A lysine stood out from a run of hydrophobic side chains on one helix of the target, a DUF6877 domain-containing protein. The starting design, a 93-residue minibinder, laid helix 1 along that hydrophobic surface, met the lysine with acidic residues from helix 2, and placed helix 4 against a neighbouring stretch of serines and acidic residues. All structures and all effects on binding came from a computer model, and none was measured.

Target sequence: MQTKMTPADRLSELVSDNNIPVTALFDVKSRINDWLAAGGNLNDEYMWMQVRYIENIAKRMGELGGSL

Starting binder: SKKEIKMKRMQLILFIGVTAALLLIFGATPKVIAFAKKADEAEKAIEEGEEEEIEEDIEELIKIAEELKKVAGPEALKIVKRILKKLEELRNV

Predicted structure:
């Protein structure tokens, strides 16, 4: 097991290093705040789902050459 | 253009909002809560085009983030550094 990166660390890295659209950022922000308001009772996989969501968007944005 | 400036500001402030929410995962201290709340105020000010309020909110966010940097543990520190970099970008838009 080479990486011990948390979903929080990975997500922070992704949104920092890539050109993520406003709508996706708003979605992820809302999802995280809702999860926190529920007391974080959702399983850890919920946060990895947000990472995967942003990873796919970052990949598409890199293929399109970024935003204007 | 004014529309492009607003969109760039929204992108940056939403990045900051996401990372503020991530900081809460490590602990909802009063300072982190204050940061997250101020980020929401800045988002609203950007949406409404309130230039003076935007400038004030950004400076306060930088102040709080610098204070968080001084006390952050290893994981949170990585996030706070990313926040500061993006806040500087936002200030210069």
């Amino acid at each position: 097991m080479q990486t011990k990166m948390t979903p929080a660390d990975r997500l922070s890295e992704l949104v920092s290093d890539n050109n993520i659209p406003v709508t996706a950022l708003f979605d992820v922000k809302s999802r995280i705040n809702d999860w926190l308001a529920a007391g974080g009772n959702l399983n850890d996989e919920y946060m990895w789902m947000q990472v995967r969501y942003i990873e796919n968007i970052a990949k598409r944005m890199g293929e399109l050459g970024g935003s204007l | 253009s004014k529309k492009e400036i607003k969109m760039k500001r929204m992108q940056l402030i939403l990045f900051i909002g996401v990372t503020a929410a991530l900081l809460l995962i490590f602990g909802a201290t009063p300072k982190v809560i204050a940061f997250a709340k101020k980020a929401d105020e800045a988002e609203k000010a950007i949406e409404e085009g309130e230039e003076e309020e935007i400038e004030e909110d950004i400076e306060e966010l930088i102040k709080i983030a610098e204070e968080l940097k001084k006390v952050a543990g290893p994981e949170a520190l990585k996030i706070v550094k990313r926040i500061l970099k993006k806040l500087e970008e936002l200030r210069n838009v």

Each mutant was compared with its parent, the best design up to that point.

## Mutant 1: Phe15→Lys

Predicted affinity rose sharply with Phe15→Lys in binder helix 1. The phenylalanine had rested against target Val15 and Ser16. The lysine still touched Val15, reached Leu25, and hydrogen-bonded to the target backbone at Val15 and the loop residue Asn18. Binder Arg82 also gained a hydrogen bond to the backbone of target Asp9. Lysine probably suited this spot because its carbon chain can cover hydrophobic surface while its amine reaches carbonyls exposed at the end of a helix. This mutant became the parent.

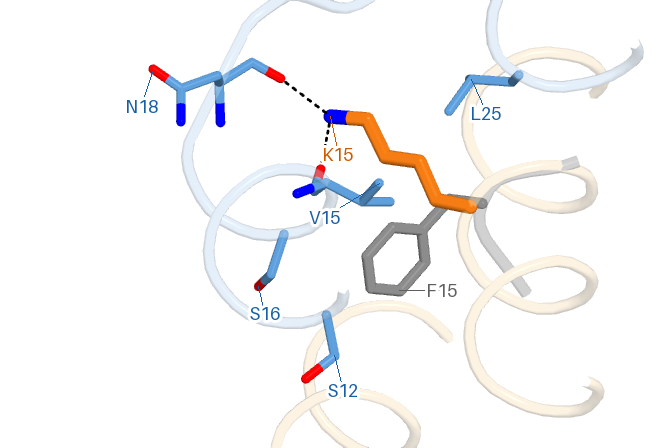
Phe15→Lys beside target Val15, Ser16, Asn18 and Leu25, with the old side chain in gray, the new one in orange and target residues in blue. Each close-up shows one of several predicted models, with close polar atoms joined by dashes; the text counts only contacts that most of the models share.

## Mutant 2: Val18→Ile

Val18→Ile, one turn further along helix 1, scored below the parent and was dropped. Isoleucine lay against the same target residues as valine, Leu25, Val28 and Lys29, while binder Phe26 lost contact with target Ala8. The extra carbon found no new partner, and its shape may have nudged the helix out of position.

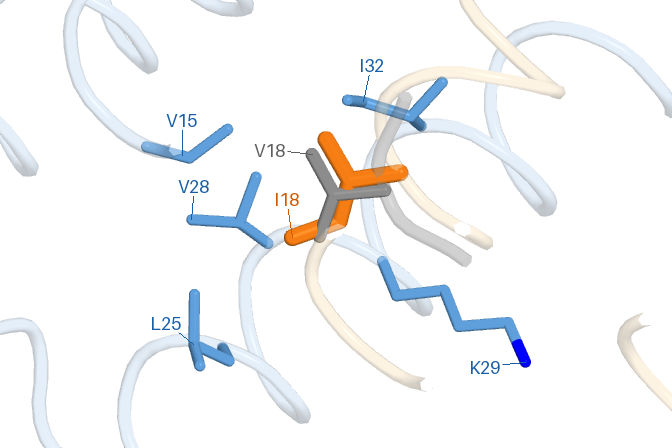
Val18→Ile among target Val15, Leu25, Val28, Lys29 and Ile32.

## Mutant 3: Lys15→Tyr

With Lys15→Tyr in helix 1, computed binding went down steeply. The model could not place this mutant reliably, so the tyrosine's contacts were unknown. A plausible cause was the loss of the flexible amine that had bonded to the backbone of target Val15 and Asn18. The parent kept its lysine.

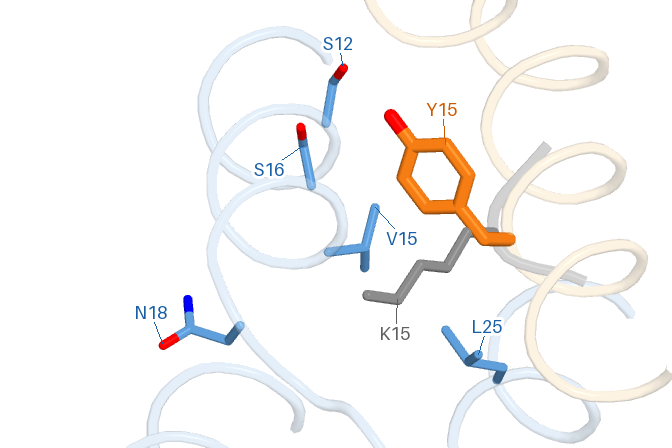
Lys15→Tyr with target Val15, Ser16, Asn18 and Leu25.

## Mutant 4: Lys86→Leu

Lys86→Leu in helix 4 left predicted affinity about where it was. The lysine had leaned on target Ser16 and hydrogen-bonded to its backbone, whereas leucine only grazed that residue. The hydrogen bond therefore seemed to be worth little, as is common where water competes for the same partner. The edit was not kept.

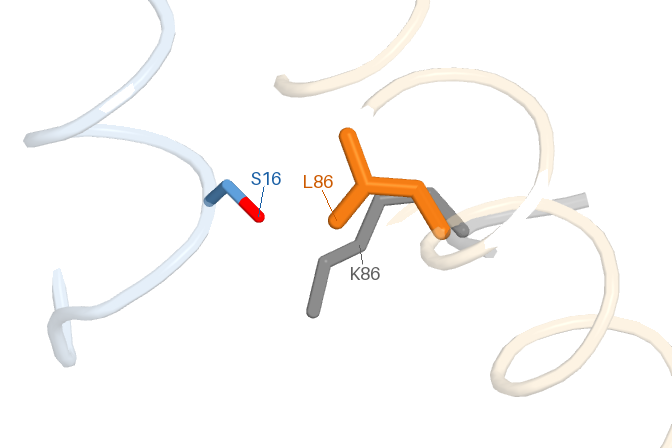
Lys86→Leu next to target Ser16.

## Mutant 5: Arg82→Lys

The helix 4 edit Arg82→Lys scored far below the parent. Arginine had formed a salt bridge with target Asp9, hydrogen-bonded to the Asp9 backbone and to Ser12, and stretched across Ser12, Glu13 and Ser16. Lysine made only glancing contact with that stretch, and binder Ile79 came away from target Ala8. In this parent, positive charge alone apparently could not replace a guanidinium group, which can engage several acceptors at once. Arginine stayed.

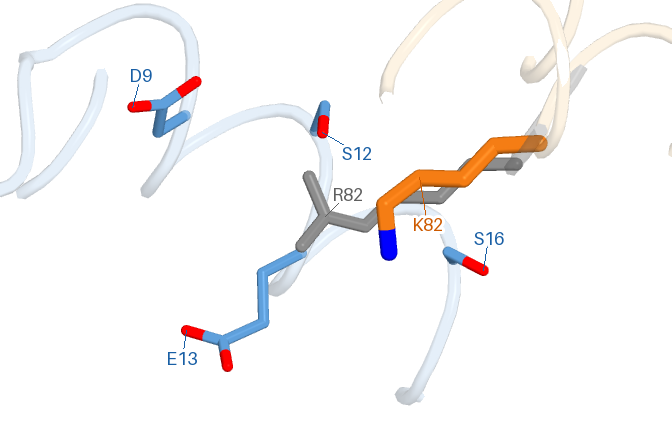
Arg82→Lys facing target Asp9, Ser12, Glu13 and Ser16.

## Mutant 6: Lys86→Tyr

Predicted affinity fell a long way with Lys86→Tyr in helix 4, and the edit was discarded. Tyrosine preserved both the packing and the backbone hydrogen bond at target Ser16, and binder Arg82 gained a bond to the backbone of target Ser12. The losses were on helix 1, where binder Lys15 gave up its backbone bonds to target Val15 and Asn18, and binder Leu22 left target Ile32. Since leucine had been tolerated here, the larger ring may have shifted how the whole binder sat.

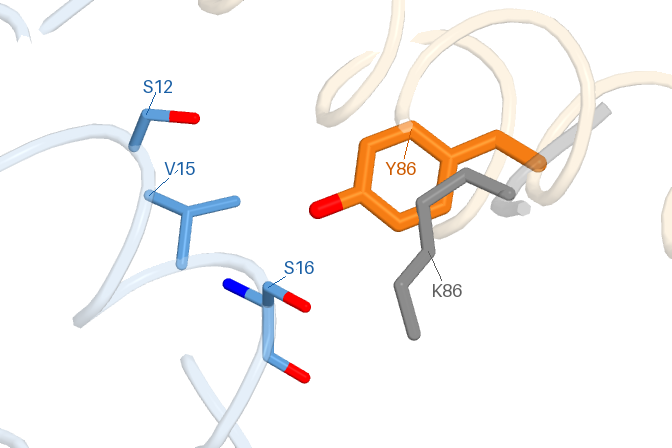
Lys86→Tyr near target Ser12, Val15 and Ser16.

## Mutant 7: Val18→Asp

Val18→Asp in helix 1 was expected to reduce affinity severely. Valine had nestled against target Leu25, Val28 and Lys29, while the mutant gave no dependable model of the complex. Burying a carboxylate among hydrophobic side chains is costly, and the nearby charge of Lys29 presumably could not compensate. Valine was retained.

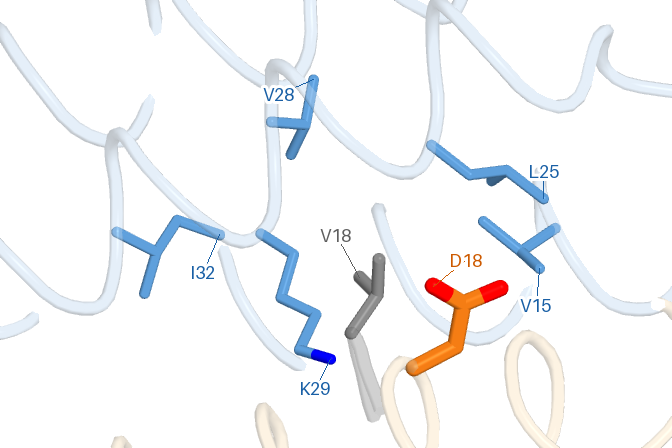
Val18→Asp with target Val15, Leu25, Val28, Lys29 and Ile32.

## Mutant 8: Ile25→Trp

Ile25→Trp, near the end of helix 1, scored level with the parent and was not adopted. Isoleucine had touched target Trp35 and Leu42, and tryptophan added Leu36, Asn41 and Met47 to these. The broader footprint brought no predicted benefit, perhaps because the cost of fitting the ring offset the extra packing.

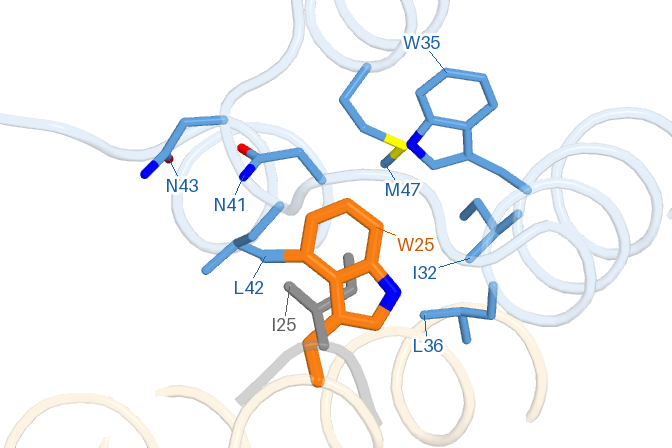
Ile25→Trp among target Trp35, Leu36, Asn41, Leu42 and Met47.

## Mutant 9: Thr19→Asn

Computed binding went up with Thr19→Asn in helix 1. Threonine had scarcely reached target Ser12 and Val15. Asparagine sat against Ser12 and hydrogen-bonded to both Ser12 and Ser16, which lie a turn apart on the same target helix. Its longer reach and its amide, both donor and acceptor, likely suited these serines. Elsewhere, binder Val18 picked up target Val15, and binder Ile79 lost target Ala8. The new parent carried Lys15 and Asn19.

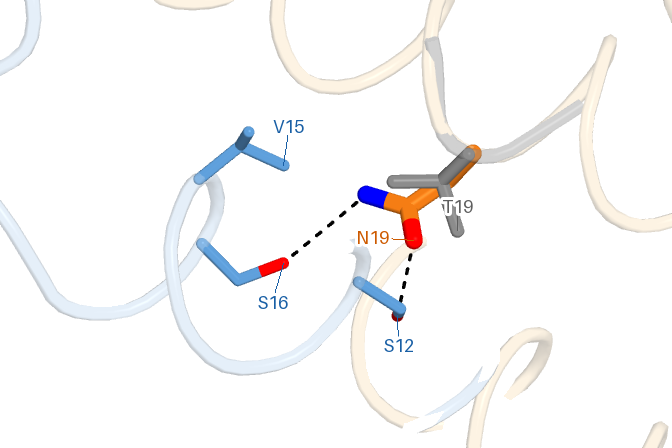
Thr19→Asn opposite target Ser12, Val15 and Ser16.

## Mutant 10: Glu75→Asp

Glu75→Asp in helix 4 made no real difference to predicted affinity. Glutamate had sat close to the like charge of target Asp9, while the shorter aspartate had no consistent contact with the target. Binder Ile25 gained contacts with target Trp35, Leu36 and Met47. Neither this packing nor the withdrawal of the charge appeared to matter, and the parent was unchanged.

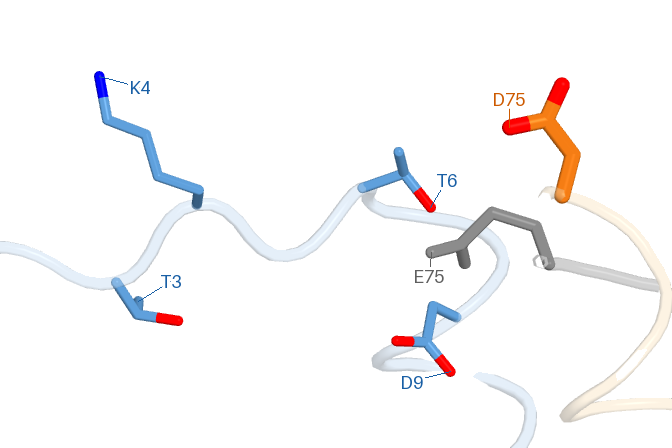
Glu75→Asp with target Thr3, Lys4, Thr6 and Asp9.

## Mutant 11: Glu75→Asn

Computed binding held steady with Glu75→Asn at the same position. Asparagine removed the negative charge near target Asp9 altogether but found no lasting partner, and binder Ile25 gained contact with target Trp35. Together with the aspartate mutant, this suggested that any repulsion from Asp9 had been weak. Glutamate remained.

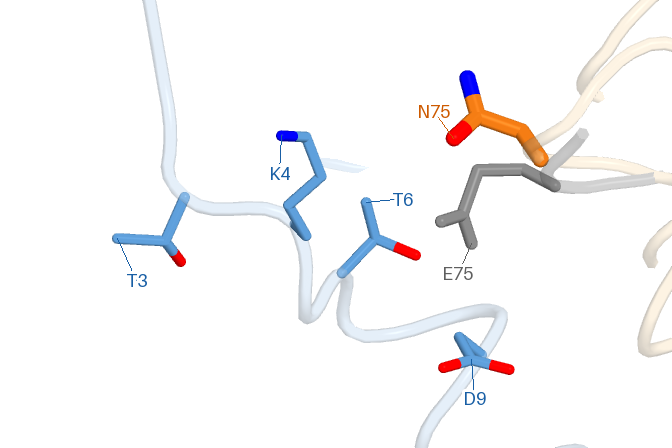
Glu75→Asn with target Thr3, Lys4, Thr6 and Asp9.

## Mutant 12: Ile25→Gly

Ile25→Gly in helix 1 scored above the parent. In that parent, isoleucine had rested on target Leu42, whereas glycine only brushed Leu36 and Leu42. Binder Phe26 now met Leu42, while binder Leu22 and Leu24 lost their contacts with target Leu11 and Leu36, respectively. Removing the side chain may have made room for Phe26, but the contacts did not fully explain the gain, and simple crowding seemed unlikely because tryptophan had been tolerated. Gly25 joined Lys15 and Asn19 in the parent.

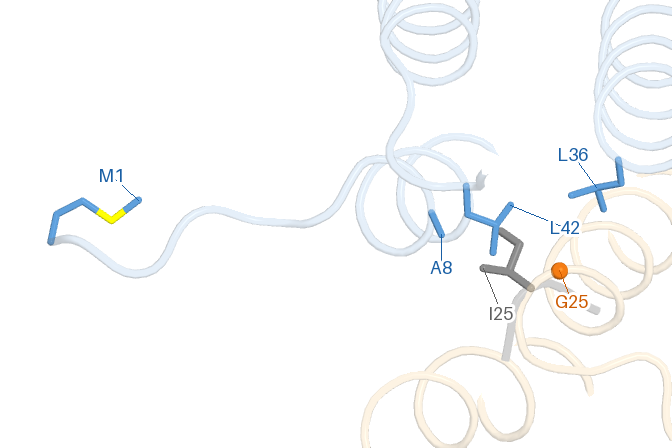
Ile25→Gly with target Met1, Ala8, Leu36 and Leu42.

## Mutant 13: Glu43→Gln

The helix 2 edit Glu43→Gln was expected neither to enhance nor to reduce affinity. Glutamate had formed a salt bridge with target Lys29, and glutamine made only faint contact with target Phe26 and Lys29. That bridge seemed dispensable, possibly because binder Asp40 also paired with Lys29. The edit was not carried forward.

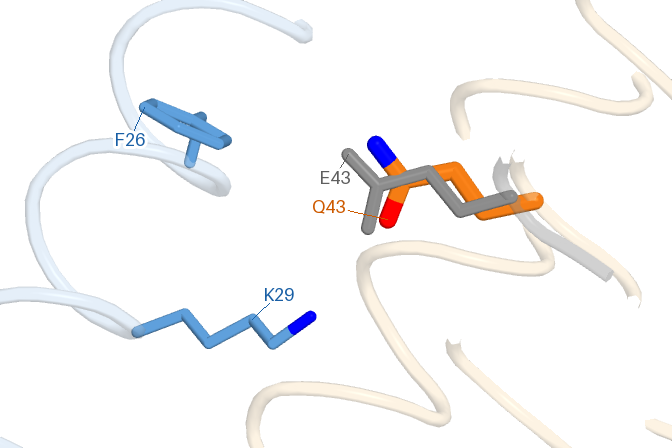
Glu43→Gln near target Phe26 and Lys29.

## Mutant 14: Val18→Leu

Val18→Leu in helix 1 scored about the same as the parent, so valine stayed. Leucine kept valine's contacts with target Val15, Leu25, Val28 and Lys29 and extended to Leu11 and Ile32. The patch evidently had room for another carbon, though filling it earned nothing. Isoleucine's lower score may thus have reflected its branching more than its size, although it was tested in an earlier parent.

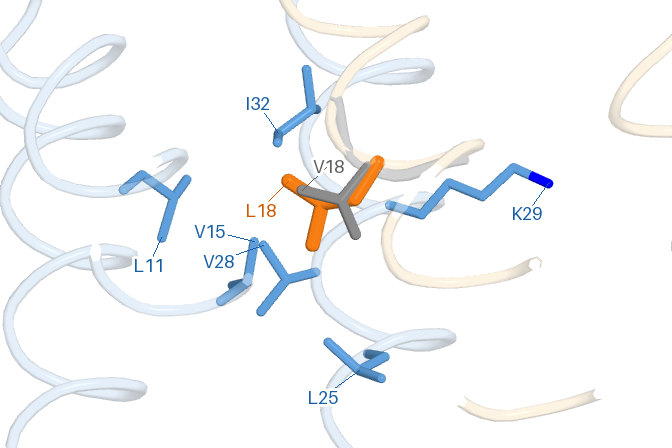
Val18→Leu among target Leu11, Val15, Leu25, Val28, Lys29 and Ile32.

## Mutant 15: Lys15→Tyr

When Lys15→Tyr was made in the parent carrying Asn19 and Gly25, predicted affinity fell. Lysine had touched target Val15 and Leu25 and bonded to the Asn18 backbone. Tyrosine lay on Val15 and Ser16 without that bond, much as the original phenylalanine had. Binder Asn19 also lost its hydrogen bond to target Ser16, and binder Val18 and Phe26 parted from target Val15 and Ala8, respectively. An aromatic ring again seemed a poor substitute for a flexible donor, and the edit was rejected.

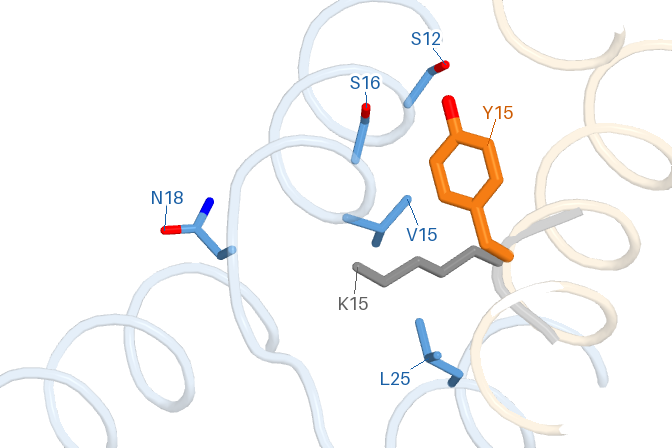
Lys15→Tyr beside target Ser12, Val15, Ser16, Asn18 and Leu25.

## Mutant 16: Arg82→Lys

Arg82→Lys, repeated in the parent carrying Asn19 and Gly25, left computed binding essentially unchanged. Lysine gave up arginine's salt bridge to target Asp9, its hydrogen bond to Ser12 and its packing against Ser12 and Glu13, but it stayed on Ser16 and formed a salt bridge with target Asp17. That new pairing, or the hold of binder Asn19 on the serines, may explain why an edit that had been so costly was now tolerated. The parent kept arginine.

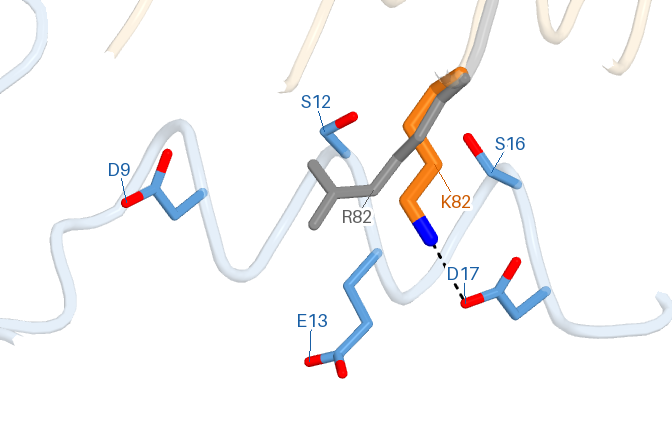
Arg82→Lys with target Asp9, Ser12, Glu13, Ser16 and Asp17.

## The resulting design and the target's preferences

The best design overall was mutant 12, which combined Phe15→Lys, Thr19→Asn and Ile25→Gly. It scored far above the start, and its interface was predicted with confidence.

Final binder: SKKEIKMKRMQLILKIGVNAALLLGFGATPKVIAFAKKADEAEKAIEEGEEEEIEEDIEELIKIAEELKKVAGPEALKIVKRILKKLEELRNV

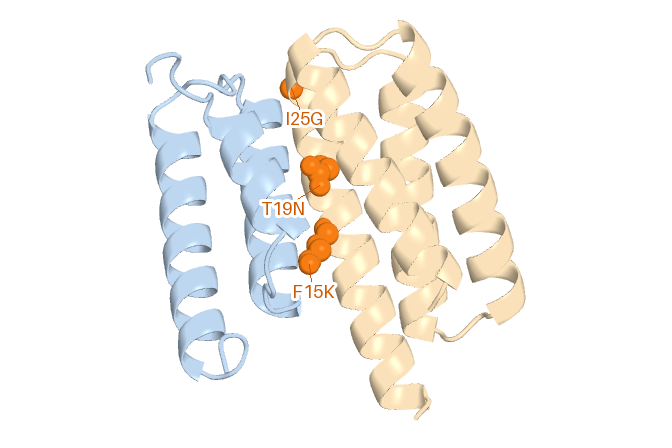
The final complex, with the target in pale blue, the binder in pale orange and the side chains that differ from the start as orange spheres.

The predictions favored a helix 1 that combined hydrophobic packing with well-placed polar groups. Binder Met7, Leu14, Val18, Ala21, Leu22 and Phe26 covered the target's nonpolar surface, and Gln11 bonded to the target loop at Asn19 and Ile20, though of these only Val18 was varied. That position did best with valine or leucine. Binder position 15 favored lysine, which reached the backbone of target Asn18, and position 19 favored an amide that could span target Ser12 and Ser16. At position 25, glycine outscored a large hydrophobic side chain.

On helix 4, arginine was the more dependable choice at position 82, opposite target Asp9 and Ser12, since lysine matched it in only one parent. The charges at binder positions 43, 75 and 86 could each be removed with little predicted effect. The predictions argued against aromatic rings at position 15, aspartate or isoleucine at 18 and tyrosine at 86, and they gave no reward for simply enlarging a side chain to touch more of the target.